Scientist: The target is the glycosyltransferase subfamily 4-like N-terminal domain-containing protein from the Terrabacteria group: MKIGLDYWQVISHYPEYFQALVDAMAAQGHEVHIVSAIGRGRIGTIENEVKSVLTGFAACHEVVFSNPRQSPELKLAKCQELGITVFYDDRDDVCRLLNHNGILAMRVTRKDDRRSDVEAERN

The starting design is a 68-residue minibinder: SSSSSSSSSYPLDLTIYLPKKDDDSENAKKQKKTFKKFIKAFKKVLKAHKKLAKQGVDMPRITASLVQ

Predicted structure:
């Protein structure tokens, strides 16, 4: 079985949780792949960051967009290419697209703070 | 093990929503088969995740939805 993980707000927020997942899946002969969308000027950034916090995954795949709106479809295409059947992502639009294409989407709830409306005003 | 449109407080911090009706049954069948395989494999990590939670490690809240 091949499992995909997004990096931002997934591995980056819960590195210990996903490390235990990777270890257990690899021990059973399953593959864990990182699949994350990236702009052309930032290629390599996600791969470098994931290597600093996670071990035992099969590969890191940066899917390069020209326009950020391409991200969900680029992730779907990569999952289909690799045969990924389970994917963890915090974005509802990604998870909806993957679910509609027969991939089990695992939606990671974004962390809210107690000042969510005020934080949205500040970015 | 799984049920339609119900949420589960399974001890993995995982909530699962299954479709009540199979209006898109091919993708729903595919996801149900994947879910059964995944849960078998995921049971092997339960002890490690419970240990992390007990240690106060920040744990995700994860929702799985089959095709609606």
């Amino acid at each position: 079985m091949k499992i995909g993980l997004d990096y931002w707000q997934v591995i980056s927020h819960y590195p210990e949780y996903f490390q235990a997942l990777v270890d257990a899946m690899a021990a059973q002969g399953h593959e864990v792949h990182i699949v994350s969308a990236i702009g052309r000027g930032r290629i390599g950034t996600i791969e470098n960051e994931v290597k600093s916090v996670l071990t035992g995954f099969a590969a890191c795949h940066e899917v390069v967009f020209s326009n950020p709106r391409q991200s969900p479809e680029l992730k779907l295409a990569k999952c289909q290419e690799l045969g990924i059947t389970v994917f963890y992502d915090d974005r509802d639009d990604v998870c909806r697209l993957l679910n509609h294409n027969g991939i089990l989407a695992m939606r990671v709830t974004r962390k809210d703070d107690r000042r969510s409306d005020v934080e949205a005003e500040r970015n | 093990s799984s049920s339609s449109s119900s949420s589960s407080s399974y001890p993995l911090d995982l909530t699962i929503y299954l479709p009540k009706k199979d209006d898109d049954s091919e993708n729903a069948k595919k996801q149900k088969k994947t879910f059964k395989k995944f849960i078998k494999a995921f049971k092997k990590v339960l002890k490690a995740h419970k240990k992390l939670a007990k240690q106060g490690v920040d744990m995700p809240r994860i929702t799985a939805s089959l095709v609606q």

How does it sit?

Colleague: Every structure here, and the effect of every replacement, is inferred from computational prediction rather than measured. The binder's helix lays Phe35, Phe38, Phe42 and Val45 across a hydrophobic target surface that includes Leu21, Met25, Leu104 and Met106. Binder Arg61 and Thr63 pair backbone to backbone with target Thr109 and Arg107.

Scientist: The first trial is Ala41Leu + Phe42Tyr. What happens?

Colleague: In the helix, Ala41 touches target Met25 and Gln28, and Phe42 rests against target Leu21. Predicted binding is about the same, so neither is kept. Leu41 adds target Met1 and His30, and Tyr42 hydrogen-bonds to target Tyr17, but binder Phe38 loses target Met25. The gains and losses may cancel.

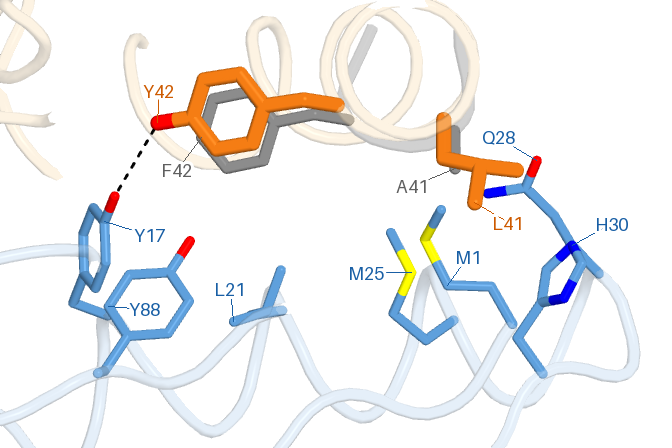
Ala41Leu + Phe42Tyr is shown near target Tyr17, Leu21 and Met25, with old side chains gray, new ones orange and target residues blue. These views use one predicted model apiece and draw its polar contacts as dashes; a bond that most other predictions lack is treated as absent in the text.

Scientist: What about Ala53Glu + Val67Ile?

Colleague: Helical Ala53 has no lasting contact, and Val67, in the second strand, grazes target Asn99. The pair is predicted to improve binding and becomes the best design so far. Ile67 lies against target Asn99 and His100, and binder Tyr17 also reaches that asparagine, while Glu53 stays free. Isoleucine's extra carbon may fill space better, but neither replacement can be credited alone.

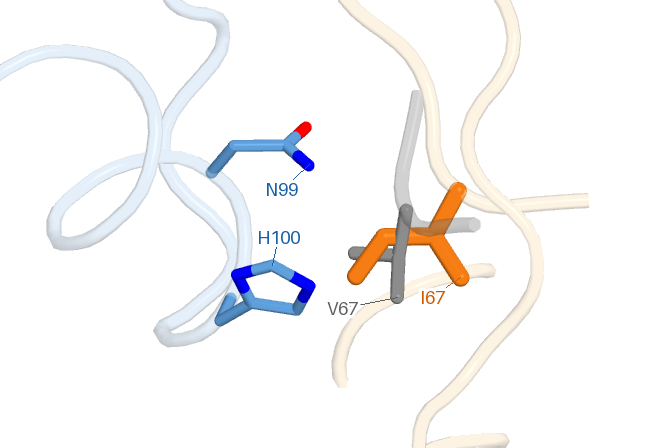
Val67Ile is shown beside target Asn99 and His100.

Scientist: How does Tyr17Gln + Met59Leu fare?

Colleague: Binder Tyr17, in the first strand, touches target Asn99, and loop residue Met59 touches the target's own Tyr17. This trial underperforms heavily in silico and is dropped. Leu59 keeps its partner, whereas Gln17 has none. That suggests the missing ring matters, though the two effects are not separated.

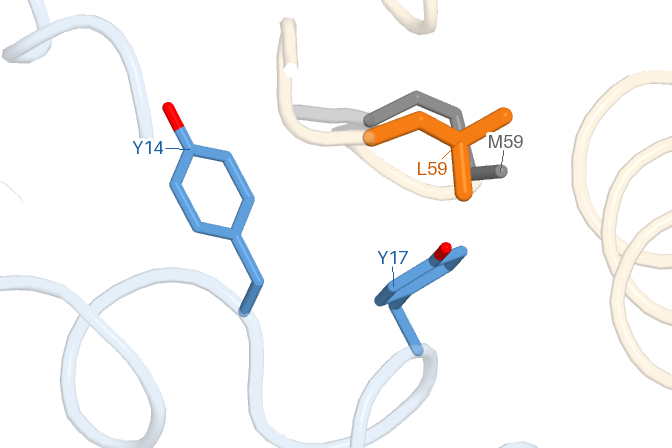
Met59Leu is shown with target Tyr14 and Tyr17.

Scientist: And Asp58Pro?

Colleague: Asp58, in the loop after the helix, forms a salt bridge with target Lys111. Proline outperforms it in silico and joins the best design so far. The binder shifts: the backbones of Pro58 and Leu12 hydrogen-bond to target Tyr17, Leu12 meets target Tyr14, and binder Tyr10 lies against target Lys111. Proline restricts the backbone, which may favor this arrangement enough to outweigh the lost salt bridge.

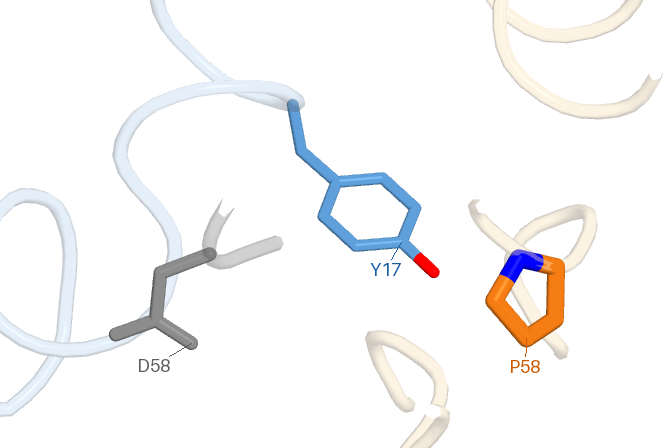
Asp58Pro is shown by target Tyr17, with the old binder laid onto the new pose.

Scientist: What does Phe42Tyr do by itself?

Colleague: Phe42 now only brushes target Met25 and Tyr88. The replacement is predicted to impair binding, so phenylalanine stays. Tyr42 contacts target Leu21, but the binder moves, and its Tyr10 and Leu12 lose their new contacts. The hydroxyl may fit this particular pose poorly, since the earlier, neutral pairing with Ala41Leu started from a different one.

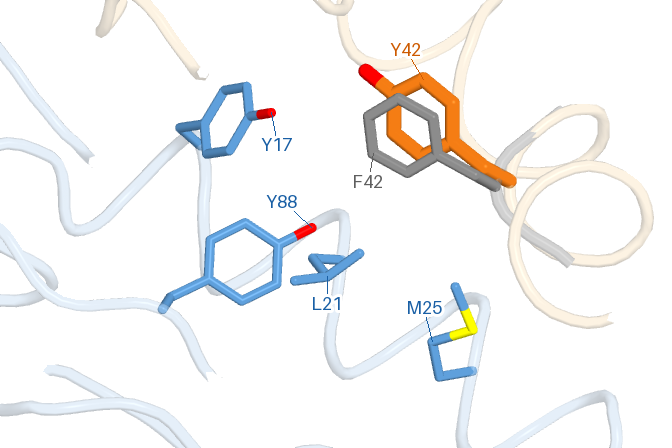
Phe42Tyr is shown among target Tyr17, Leu21, Met25 and Tyr88.

Scientist: What comes of Asp13Asn?

Colleague: Asp13, in the first strand, lies against target Thr109 and hydrogen-bonds to it through the backbone. The trial comes out level in silico and is not adopted. Asn13 keeps the backbone pairing, which probably matters more here than the charge.

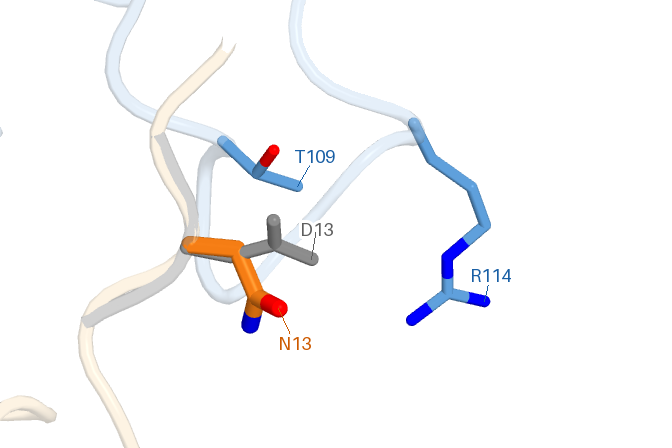
Asp13Asn is shown with target Thr109 and Arg114.

Scientist: And Leu18Phe + Ile67Leu?

Colleague: Leu18, in the first strand, skims target Asn99 and Leu104, while Ile67 rests on that asparagine. The pair underperforms in silico and is set aside. Phe18 hardly reaches the target, Leu67 adds target Arg96, and binder Thr15 gains a hydrogen bond to target Arg107. These contacts do not explain the decline.

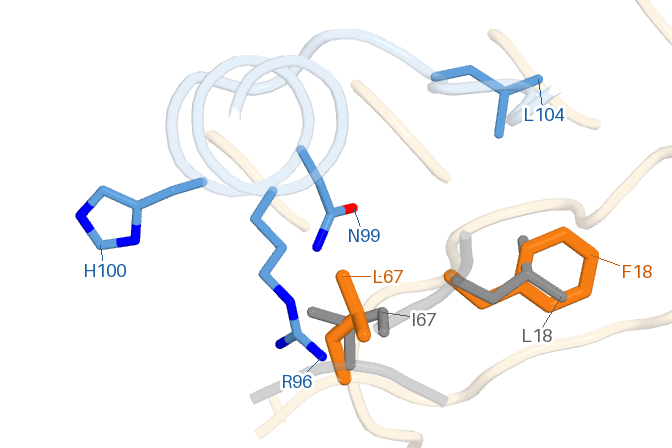
Leu18Phe + Ile67Leu is shown near target Arg96, Asn99, His100 and Leu104.

Scientist: What happens with Phe35Ala + Phe42Tyr?

Colleague: Helical Phe35 covers target Leu104, and Phe42 lightly touches target Met25 and Tyr88. Together the replacements are predicted to impair binding severely, and both are dropped. Neither new side chain makes much contact, and the pose changes. The loss exceeds that from Phe42Tyr alone, suggesting that Phe35 provides hydrophobic burial that a methyl group cannot.

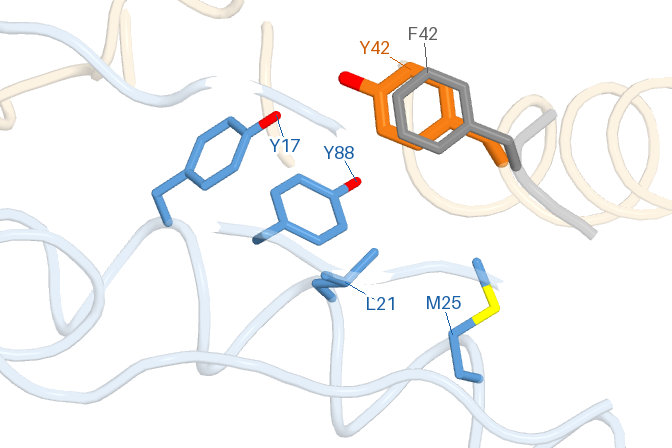
Phe42Tyr is shown against target Tyr17, Leu21, Met25 and Tyr88.

Scientist: How about Tyr17Ile + His49Glu?

Colleague: Binder Tyr17 now hydrogen-bonds to target Asp92, pairs with the backbone of target Ala105, and nestles among target Cys95, Arg96, Asn99 and Arg107. Helical His49 hydrogen-bonds to the backbone of target Tyr17. This trial underperforms by a wide margin in silico and is discarded. Glu49 still bonds to that target tyrosine, but Ile17 holds nothing and the binder shifts. Losing the ring and hydroxyl is a plausible cause, though Glu49 may contribute.

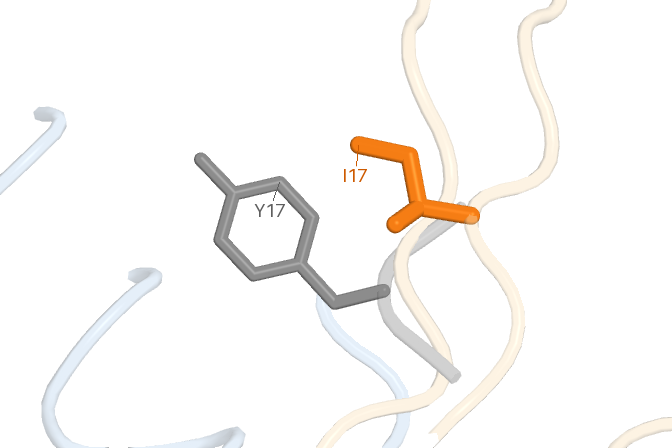
Tyr17Ile is shown with the old binder laid onto the new pose and no target residue close enough to draw.

Scientist: What does Ser1Tyr + Lys30His do?

Colleague: Terminal Ser1 has no stable partner, and helical Lys30 grazes target Asn101 and Gly102. The pair is predicted to impair binding and is not kept. Tyr1 remains free, while His30 meets target Thr85. The contacts offer no clear reason.

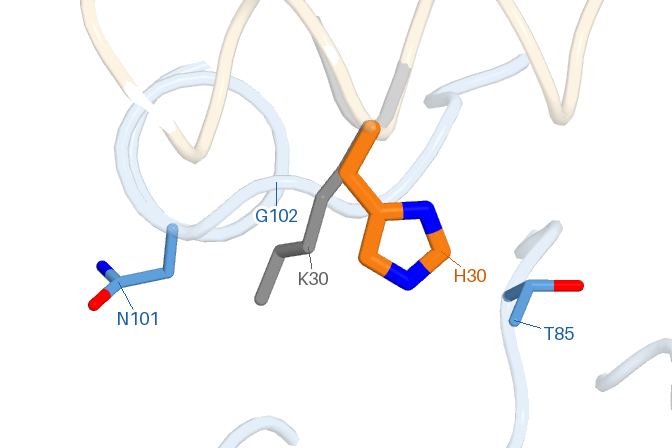
Lys30His is shown with target Thr85, Asn101 and Gly102.

Scientist: And Leu12Gly?

Colleague: Leu12, in the loop before the first strand, sits among target Tyr14, Tyr17 and Phe18. Glycine underperforms in silico, so leucine stays. Gly12 makes only glancing contacts, and binder Tyr10 loses target Lys111, although binder Pro11 and Leu14 gain contacts. Glycine probably leaves the aromatic cluster less well covered and loosens the loop.

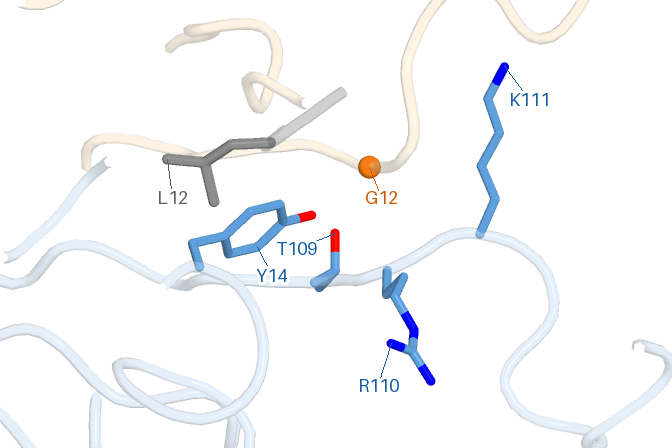
Leu12Gly is shown near target Tyr14, Thr109 and Lys111, with the old binder laid onto the new pose.

Scientist: What follows from Pro60Arg?

Colleague: Loop residue Pro60 leans on target Tyr17. Arginine is predicted to impair binding and is left out. It contacts target Tyr14 instead, while binder Leu12 loses target Phe18 and its hydrogen bond to target Tyr17. A long, charged side chain may disturb packing that the compact proline supports.

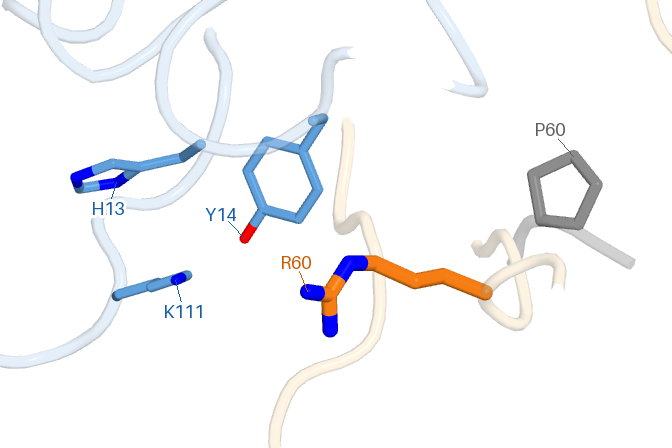
Pro60Arg is shown near target His13, Tyr14 and Lys111, with the old binder laid onto the new pose.

Scientist: How does Ser65Gln fare?

Colleague: Ser65, in the second strand, has no persistent contact in this pose. Predicted binding hardly changes, and serine stays. Gln65 just reaches target Arg96, probably too lightly to matter.

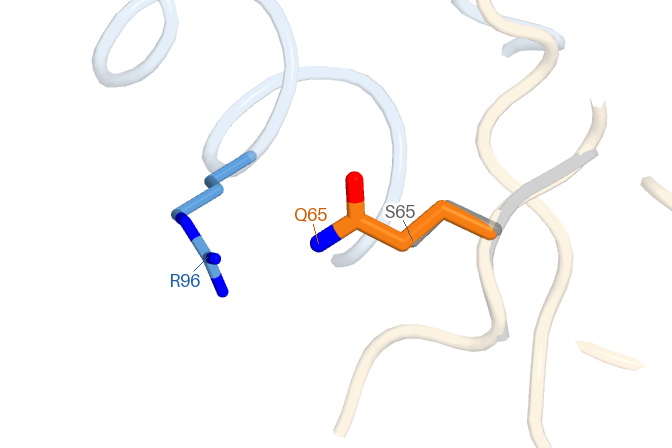
Ser65Gln is shown beside target Arg96.

Scientist: What about Glu26Asp + Glu53Lys?

Colleague: Both glutamates lie in the helix without a steady target partner. The trial underperforms sharply in silico and is dropped. Neither new residue gains a partner, yet the binder moves, and its Tyr10 and Leu12 lose contacts. Aspartate is a poorer helix former, and lysine reverses a charge, so either could act indirectly.

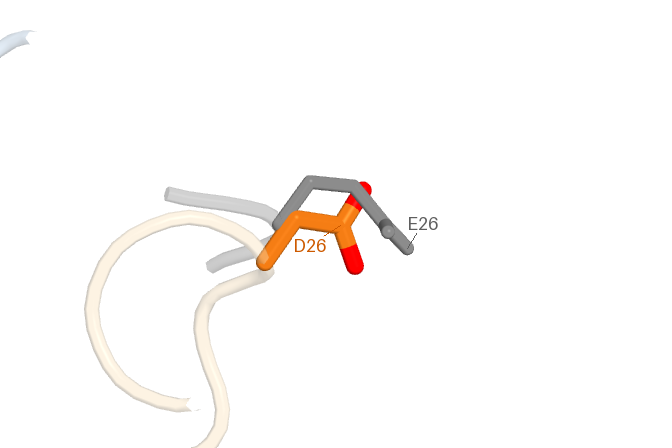
Glu26Asp is shown with no target residue close enough to draw.

Scientist: And Leu12Gly + Asp13Asn together?

Colleague: Leu12 occupies the target's aromatic cluster, and Asp13 pairs with target Thr109. The combination is predicted to impair binding greatly and is not kept. Gly12 merely brushes target Tyr17, Asn13 loses its pairing, and binder Leu14 leaves target Tyr88 and Val108 as the pose changes. Asparagine was neutral alone, so it may be tolerated only while Leu12 anchors the segment.

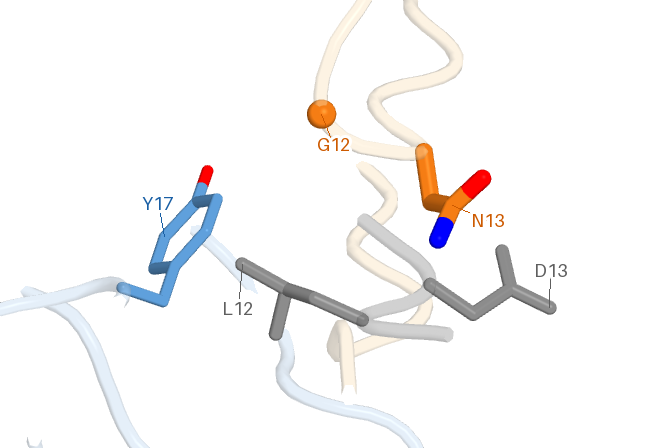
Leu12Gly + Asp13Asn is shown by target Tyr17, with the old binder laid onto the new pose.

Scientist: What does Tyr17Leu do?

Colleague: Binder Tyr17 hydrogen-bonds to target Asp92 and Ala105 and fits against the residues around them. Leucine underperforms by a large margin in silico, so tyrosine stays. Leu17 makes no lasting contact, and the binder shifts. This trial isolates the position and suggests that hydrophobic bulk cannot stand in for a flat ring with a polar tip, consistent with the glutamine and isoleucine trials.

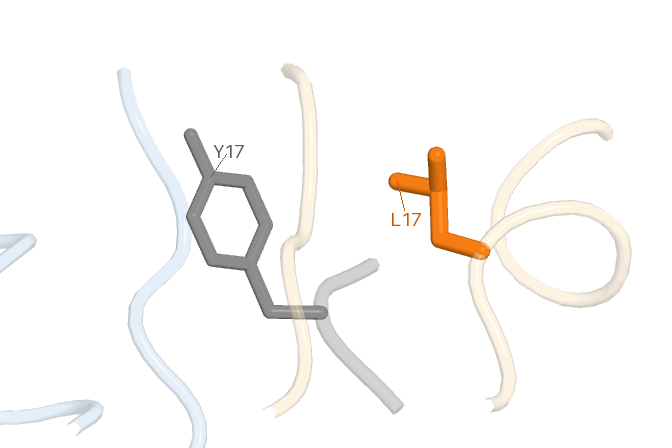
Tyr17Leu is shown with the old binder laid onto the new pose and no target residue close enough to draw.

Scientist: Which design is best overall?

Colleague: The one carrying Ala53Glu + Asp58Pro + Val67Ile, which far outperforms the start in silico and has a confidently predicted interface: SSSSSSSSSYPLDLTIYLPKKDDDSENAKKQKKTFKKFIKAFKKVLKAHKKLEKQGVPMPRITASLIQ

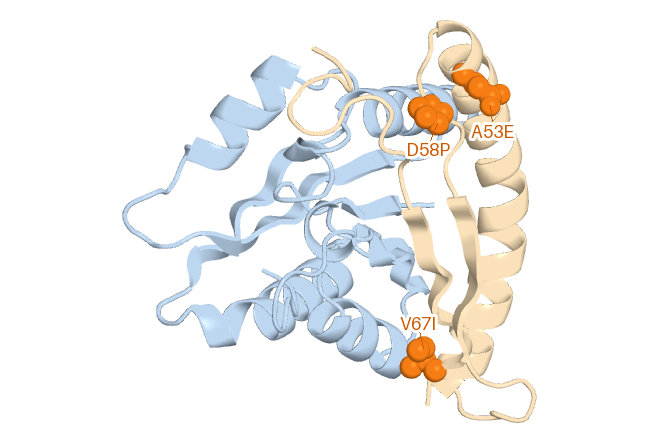
The final complex is shown with the target pale blue, the binder pale orange and side chains that differ from the start as orange spheres.

Scientist: So what does this target want from a binder?

Colleague: The predictions favor a strand that pairs binder Asp13, Thr15 and Tyr17 with the backbone of target Thr109, Arg107 and Ala105. At one end, binder position 17 needs a tyrosine reaching target Asp92. At the other, position 12 does best with a hydrophobic side chain like leucine against target Tyr14, Tyr17 and Phe18, with prolines at binder positions 58 and 60 nearby.

They also favor a hydrophobic helix face, with binder Phe35, Phe38 and Val45 covering the patch around target Leu104, Met106 and Met25. Binder Glu53 and Ile67 are favored as a pair.

They argue against removing the binder's Tyr17 ring, or placing glycine at 12, arginine at 60 or, in the final pose, tyrosine at 42. Added contacts do not guarantee better predicted binding, and replacing residues that have no steady target contact can still change the pose.